The target is Centromere-binding protein ParB C-terminal domain-containing protein.

Target sequence: MSNHISRRDDVNPRDGEREHGDVTFADPTNKKYPIDSEEHVRAAWSYINKQANADKYDADEVETIKGRIKRAANKYDIEISDDH

Starting antibody Fv, numbered sequentially along each chain: VH: QVQLVQSGAEVKKPGASVKVSCKASGYPFTVGSINWVRQAPGQGLEWMGEIILGSGKTYYDEKFQGRVTMTRDTSISTAYMELSRLRSDDTAVYYCARYVKIDGILKLYWGQGTTVTVSS VL: DIQMTQSPSFLSASVGDRVTITCRASQSVRIFLAWYQQKPEKAPKRLIYKASNLDSGVPSRFSGSGSGTEFTLTISSLQPEDFATYYCQQLDEDPYTFGQGTKLEIK

Folding the sequences together gives this model.
């Protein structure tokens, strides 16, 4: 039941609003990883699978983010892959 | 090139309202946000609020206690700041400033400023 | 509201000097602090964002440091065009308050 993502020290969530508006994020705490379109779902998946980006989170937080991206991918009927 | 052009100087009496416009160009209007910042003569900068251009969501300094309204009209790429119940200490230059993420960096662009004079 | 206090309020210096301006926050703003330069009759220009990142087109003699409650702007070798008023601004929580400013004058 722990789907909570902690506030990151290197992020101001207002920056996510400035960039993306008021949309659904896979990390809503920090307003990171928008998942409001097919294009954003694909980008979010690419970014969270990069080690430097994943390292900003605990392992369970990374899995929460990935799970939210996968559910959004299913919602938009798109395929994403685990190949890095 | 991202550019912000503000409306011209205003002279108002106490109790009136003023509406300053900020026309944006050079990048899709719904990307980013516009902040409003004012500066009284001989004084420092004062943040008034921010409007998120895509959503229209606003954030205000409570110091302005229901006197400020920030809007935007996406059809003409223009943001507005309206300040009501003007007082002499509202005399200031009013700036709009736009955040736009370009090439991974959240860049900041300023309008030229609008002088508002409130005198009895 | 987070109060931002700059010191000094006035600074007199010569071309070539190293100058340091300090900004203190009444509570932690983490790294979310920007520095601005403003010349008379002009809009401010951002120099530094997120405490230490140099904005594009800003000369490398400008640098920023700090986190939490104490921040500095340093000009390593003052040039004639650097005489201006400098402001810090916290961007961690609303309202995004500015410091009162530091006027840098030629000696």
């Amino acid at each position: 039941m722990s789907n909570h993502i902690s506030r990151r020290d290197d992020v101001n969530p207002r920056d996510g609003e400035r960039e993306h508006g008021d949309v659904t994020f896979a990390d809503p705490t920090n307003k990171k990883y928008p998942i409001d379109s097919e294009e954003h779902v694909r980008a979010a998946w690419s970014y969270i699978n990069k080690q430097a980006n994943a390292d900003k989170y605990d392992a369970d937080e990374v899995e929460t983010i990935k799970g939210r991206i996968k559910r959004a991918a299913n919602k938009y009927d798109i395929e994403i892959s685990d190949d890095h | 090139q991202v550019q912000l052009v503000q409306s011209g100087a205003e002279v108002k009496k106490p109790g009136a309202s003023v509406k300053v416009s900020c026309k944006a160009s050079g990048y899709p209007f719904t990307v980013g946000s516009i902040n409003w910042v004012r500066q009284a003569p001989g004084q420092g900068l004062e943040w008034m609020g921010e409007i998120i251009l895509g959503s229209g969501k606003t954030y205000y300094d409570e110091k302005f206690q229901g006197r400020v309204t920030m809007t935007r009209d996406t059809s003409i790429s223009t943001a507005y700041m309206e300040l009501s119940r003007l007082r002499s200490d509202d005399t200031a230059v009013y700036y709009c400033a736009r955040y736009v993420k370009i090439d991974g960096i959240l860049k900041l662009y300023w309008g030229q400023g609008t002088t508002v004079t409130v005198s009895s | 509201d987070i109060q931002m206090t700059q010191s000094p309020s006035f600074l007199s210096a010569s071309v070539g000097d190293r100058v340091t301006i300090t900004c203190r926050a009444s509570q932690s703003v983490r790294i979310f602090l920007a520095w601005y330069q403003q010349k008379p009759e002009k809009a401010p220009k951002r120099l530094i964002y997120k405490a230490s990142n140099l904005d594009s087109g800003v000369p490398s003699r400008f640098s920023g440091s700090g986190s939490g409650t104490e921040f500095t702007l340093t000009i390593s070798s003052l040039q004639p065009e650097d005489f201006a008023t400098y402001y810090c601004q916290q961007l961690d929580e609303d309202p995004y308050t500015f410091g009162q400013g530091t006027k840098l004058e030629i000696k």

All structures and binding effects here are computed rather than measured, and they may be mistaken.

## Heavy G54Q

The mutation G54Q, in heavy-chain CDR-H2, is predicted to boost binding over the starting design. Heavy Gly54 has no side chain and makes no consistent contact with the target. Glutamine rests against target Gly21 and forms a hydrogen bond to the backbone of target Asp22.

Backbone groups offer polar partners whatever the residue, provided a side chain can reach them. That added reach probably explains the gain, even though light Tyr96 loses its packing against target Arg14. This design becomes the baseline, the best so far, on which further mutations are made and judged.

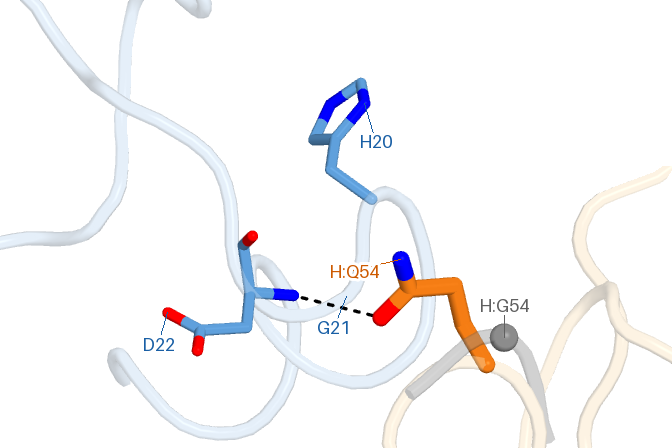
Heavy G54Q beside target His20, Gly21 and Asp22, with the old residue in gray, the new side chain in orange and the target residues in blue. Only one of the repeated predictions is pictured each time, with dashes for its possible hydrogen bonds; the discussion ignores those that don't recur across predictions.

## Light F32A

With F32A in CDR-L1, predicted affinity is about the same. Light Phe32 lies against target Asp10, Val11 and Asn12, and the much smaller alanine gives up those contacts. Nearby, light Arg30 trades its hydrogen bond to the backbone of target Arg8 for packing against target Arg7 and a salt bridge with target Asp9.

This rearrangement may compensate for the missing ring, or the ring may contribute less than its contacts suggest. The baseline keeps phenylalanine.

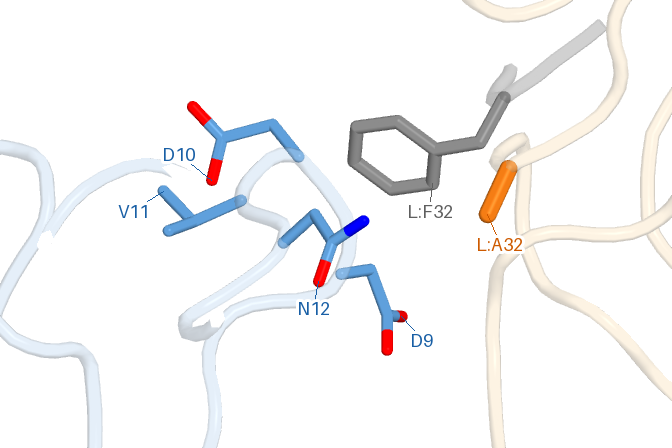
Light F32A with target Asp9, Asp10, Val11 and Asn12.

## Heavy S33A

The CDR-H1 mutation S33A leaves the modelled interaction essentially unchanged. Serine and alanine both sit against target Arg18, so the serine hydroxyl appears dispensable. Heavy Glu50 gains packing with target Arg18, and heavy Tyr59 with target Glu17, but these bring no evident benefit. The mutation is not carried forward.

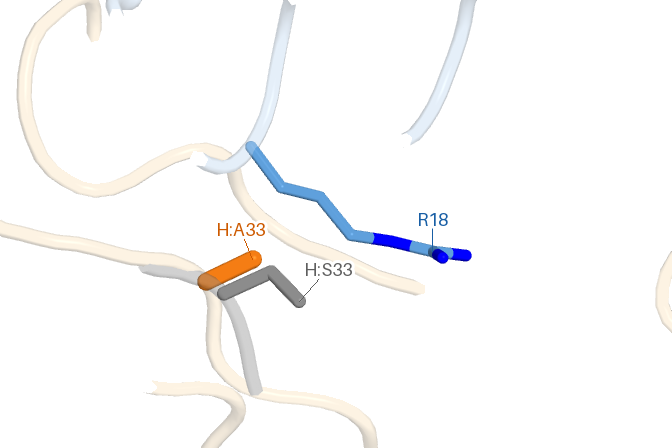
Heavy S33A next to target Arg18.

## Heavy I52E

The design carrying I52E in CDR-H2 is predicted to bind far worse. Heavy Ile52 lays its hydrophobic side chain against target Glu17 and Arg18. With glutamate there, the antibody cannot be placed reliably on the target, so the new contacts are unknown.

Even charged residues have hydrocarbon stretches that make good packing surfaces. A plausible reading is that glutamate spoils this packing and brings a negative charge too close to target Glu17. Isoleucine stays.

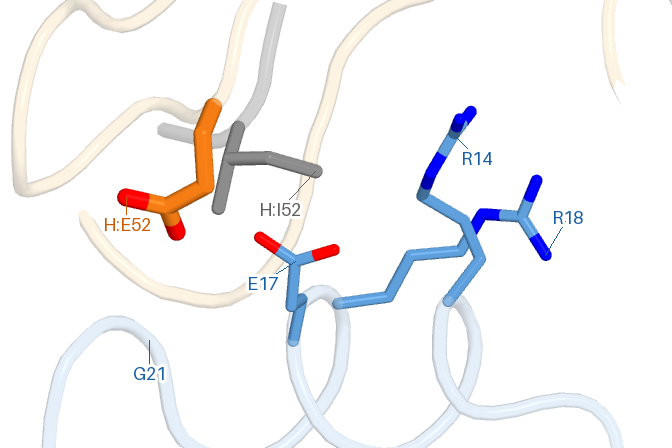
Heavy I52E, overlaid on the baseline's pose, with target Arg14, Glu17, Arg18 and Gly21.

## Heavy Q54N

Shortening heavy Gln54 with Q54N lowers predicted affinity. Asparagine still touches target Gly21, but the hydrogen bond to the backbone of target Asp22 disappears. The two side chains end in the same amide and differ by one methylene group, which suggests that glutamine's advantage lies in its length. The baseline retains it.

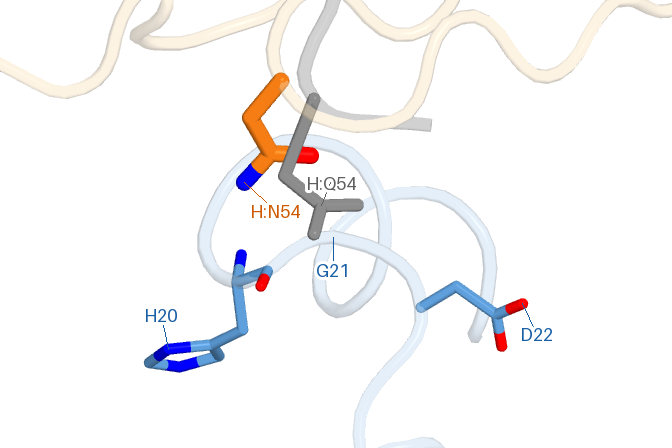
Heavy Q54N alongside target His20, Gly21 and Asp22.

## Heavy Y59W

When Y59W enlarges an aromatic residue in CDR-H2, the modelled interaction gets weaker. Heavy Tyr59 leans on target Arg14 and hydrogen-bonds to target Glu17. Tryptophan lies against both but does not make the hydrogen bond. Elsewhere, light Tyr96 regains packing with target Arg14, while heavy Ser33 loses contact with target Arg18.

A larger ring apparently cannot make up for a hydroxyl well placed beside a carboxylate, so tyrosine remains.

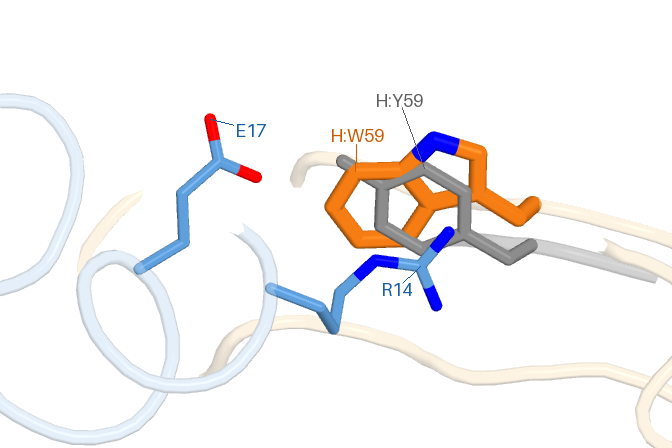
Heavy Y59W with target Arg14 and Glu17.

## Heavy G32E

The design with G32E in CDR-H1 is expected to be a far weaker binder. The backbone of heavy Gly32 hydrogen-bonds to the backbone of target Arg18, and glutamate preserves that bond. Heavy Tyr59 even gains packing against target Glu17, so the contacts do not explain the loss.

Glycine fits tight spaces and adopts backbone angles that strain other residues. Either property could matter where two backbones meet. The baseline is unchanged.

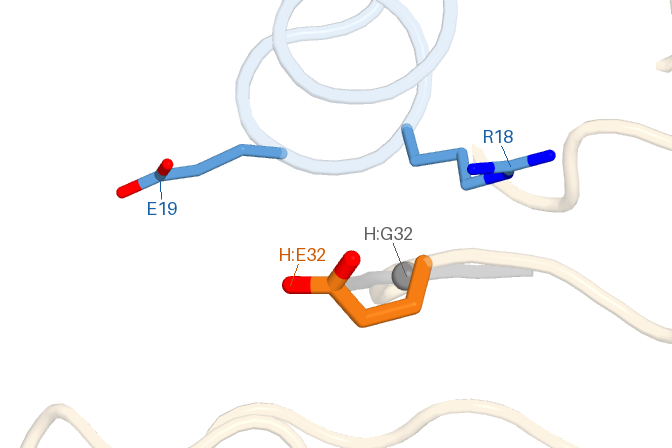
Heavy G32E near target Arg18 and Glu19.

## Heavy K101H

The mutation K101H, in CDR-H3, makes little difference to predicted binding. Heavy Lys101 rests against target Glu19 and forms a salt bridge with it. Histidine keeps the packing and makes a hydrogen bond instead. Since histidine is mostly uncharged at neutral pH, a full positive charge seems unnecessary here. The baseline keeps lysine.

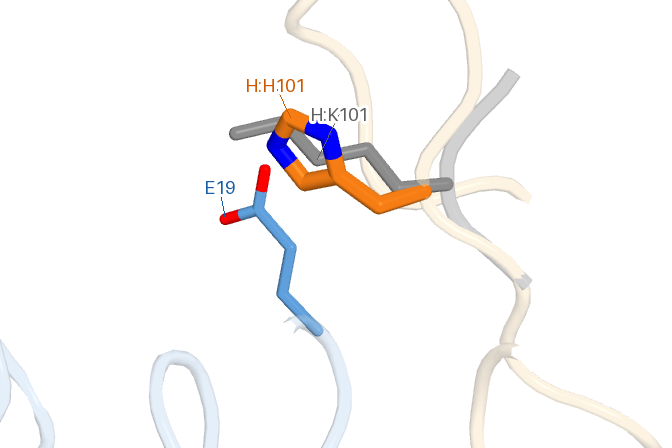
Heavy K101H beside target Glu19.

## Light R30L

Predicted affinity is higher with R30L in CDR-L1. Light Arg30 hydrogen-bonds to the backbone of target Arg8, but it also holds a positive charge close to target Arg7. Leucine loses the hydrogen bond, removes the like-charge pairing and settles against target Asp9. Heavy Tyr59 also gains packing with target Glu17.

Relief of repulsion, perhaps helped by the new packing, is the likely cause. A residue can make a hydrogen bond and still suit its surroundings poorly. Light R30L joins heavy G54Q in the baseline.

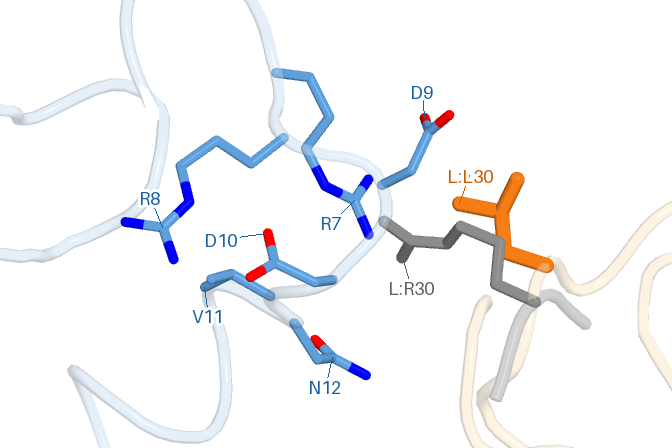
Light R30L with the target stretch from Arg7 to Asn12.

## Light D92L

The design with D92L in CDR-L3 is predicted to bind about as well as the baseline. Light Asp92 forms a salt bridge with target Arg7, whereas leucine only grazes target Arg7 and Asn12.

Charged groups must shed some water to pair up, and that cost can cancel much of their attraction. This may be why the bridge is so easily spared. With nothing gained, aspartate stays.

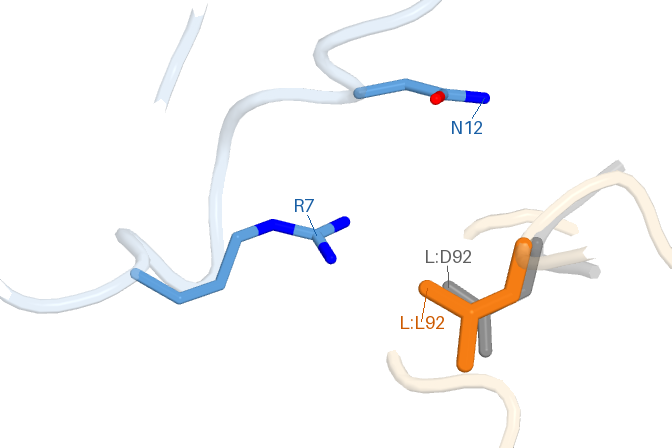
Light D92L near target Arg7 and Asn12.

## Heavy K101P

Placing proline in CDR-H3 through K101P makes the modelled interaction stronger. Proline gives up the lysine's salt bridge to target Glu19 but still sits against that residue. Target Arg18 gains packing from heavy Leu106 and a hydrogen bond from light Tyr96, while losing its contact with heavy Ser33.

As with histidine, the charge appears expendable. Proline's ring also restricts the backbone, and it may hold the loop in a shape that fits better around target Arg18. Heavy K101P is added to the baseline.

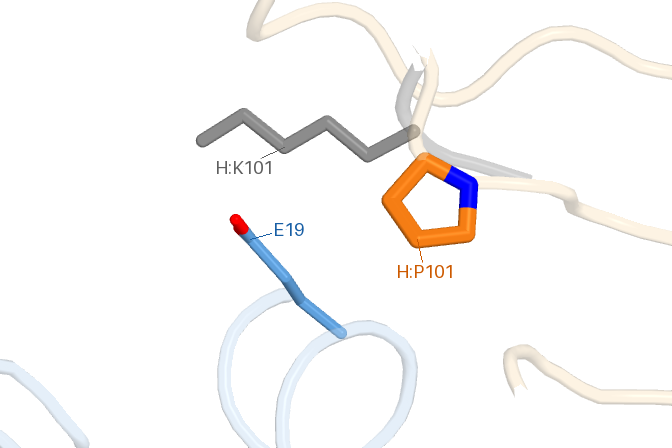
Heavy K101P next to target Glu19.

## Heavy V31K

Predicted affinity holds roughly steady with V31K in CDR-H1. Heavy Val31 makes only glancing contact with target Arg18 and Glu19. Lysine just brushes target Arg18, against which heavy Ser33 now rests again.

No salt bridge forms with target Glu19, a reminder that opposite charges need suitable geometry as well as proximity to pair. The mutation is left out.

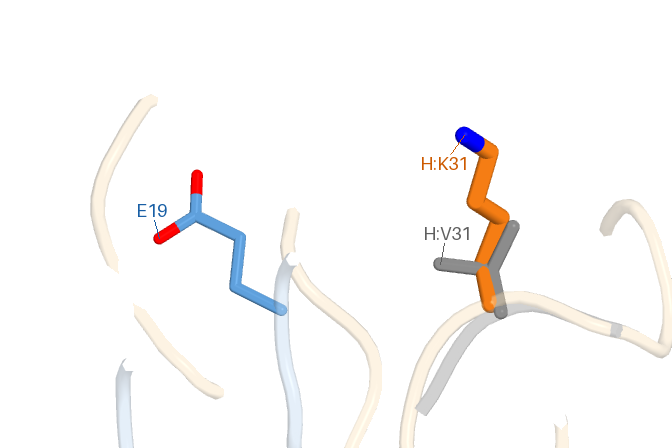
Heavy V31K with target Glu19.

## Heavy G32V

The CDR-H1 mutation G32V is predicted to diminish binding sharply. Heavy Gly32 makes its backbone hydrogen bond to target Arg18 in the baseline, but the valine design yields no trustworthy model of the complex.

Charged glutamate and hydrophobic valine both fare badly here. That points to a need for glycine's small size or backbone freedom, more than to a problem of charge. Glycine is retained.

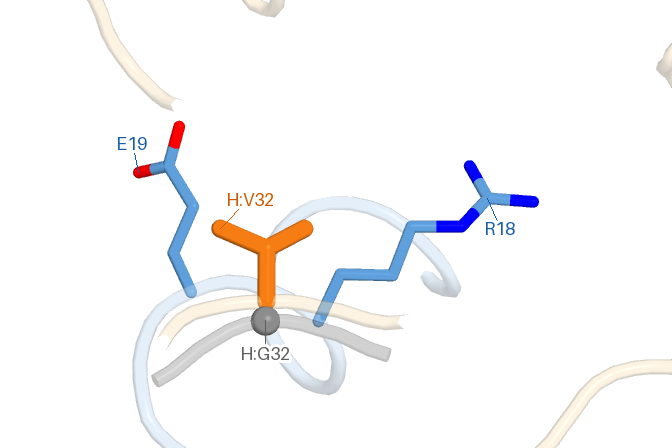
Heavy G32V alongside target Arg18 and Glu19.

## Light F32W

With F32W in CDR-L1, the modelled interaction is about as strong as before. Tryptophan covers target Asp10, Val11 and Asn12 just as phenylalanine does, and finds no new partner. Alanine is also neutral on an earlier baseline, so this position seems tolerant of very different sizes. Phenylalanine stays.

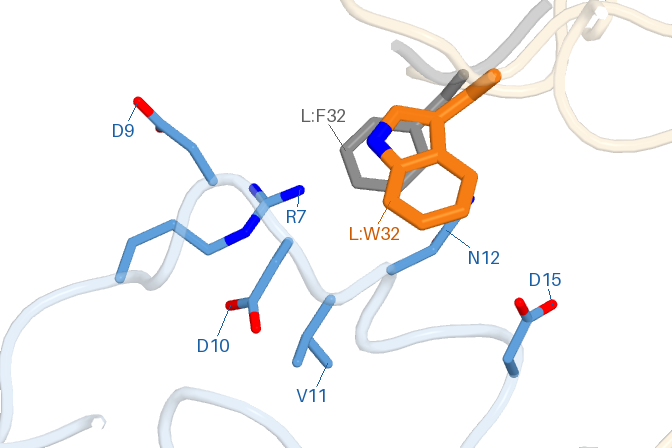
Light F32W with target Arg7, Asp9, Asp10, Val11, Asn12 and Asp15.

## Heavy V100I

The design with V100I in CDR-H3 is expected to bind much like the baseline. Neither valine nor isoleucine makes lasting contact with the target, so the extra carbon probably has nothing to add at the interface. The baseline keeps valine.

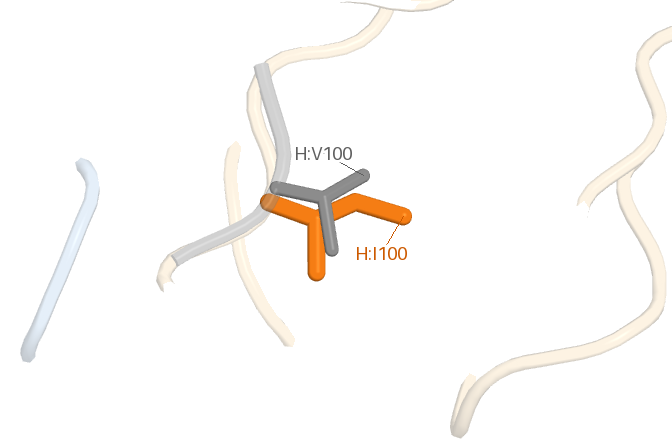
Heavy V100I, with no target residue close enough to be drawn.

## What the target wants from a binder

The best design carries heavy G54Q/K101P and light R30L, and it is predicted to bind far better than the start.

Final sequence: VH: QVQLVQSGAEVKKPGASVKVSCKASGYPFTVGSINWVRQAPGQGLEWMGEIILQSGKTYYDEKFQGRVTMTRDTSISTAYMELSRLRSDDTAVYYCARYVPIDGILKLYWGQGTTVTVSS VL: DIQMTQSPSFLSASVGDRVTITCRASQSVLIFLAWYQQKPEKAPKRLIYKASNLDSGVPSRFSGSGSGTEFTLTISSLQPEDFATYYCQQLDEDPYTFGQGTKLEIK

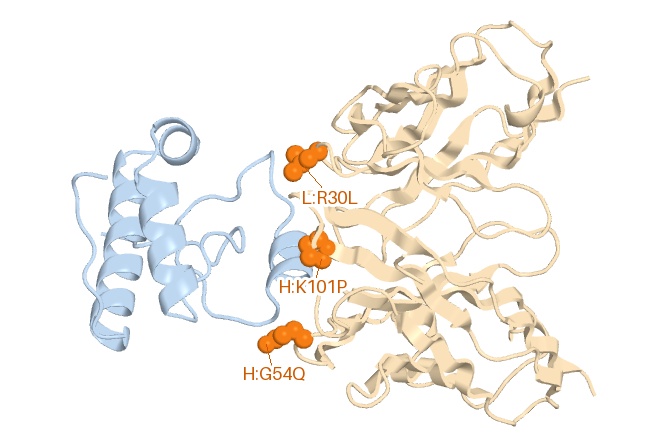
The whole final complex, with the target in pale blue, the antibody in pale orange and the side chains that differ from the start as orange spheres.

The confidently modelled interface centres on the target helix containing Arg14, Glu17 and Arg18. Heavy Glu50 forms salt bridges with these arginines and light Tyr96 hydrogen-bonds to them. Light Asp94 pairs with target Arg14 and heavy Lys57 with target Glu17, while heavy Tyr99 and Leu106 lie against target Arg18. These antibody residues are not mutated here, so their importance is inferred from contacts alone.

Around that helix, the predictions favor glycine at heavy 32, where the backbones meet, hydrophobic isoleucine at heavy 52, hydrogen-bonding tyrosine at heavy 59 and proline at heavy 101. At the flanking target loops, they favor glutamine at heavy 54, long enough to reach the backbone of target Asp22, and uncharged leucine at light 30. The mutations tried at heavy 31, 33 and 100 and at light 32 and 92 make little predicted difference.

The predictions weigh most strongly against adding a side chain at heavy 32 or an acidic one at heavy 52. They also disfavor a shorter amide at heavy 54, tryptophan at heavy 59 and a positive charge at light 30, beside target Arg7.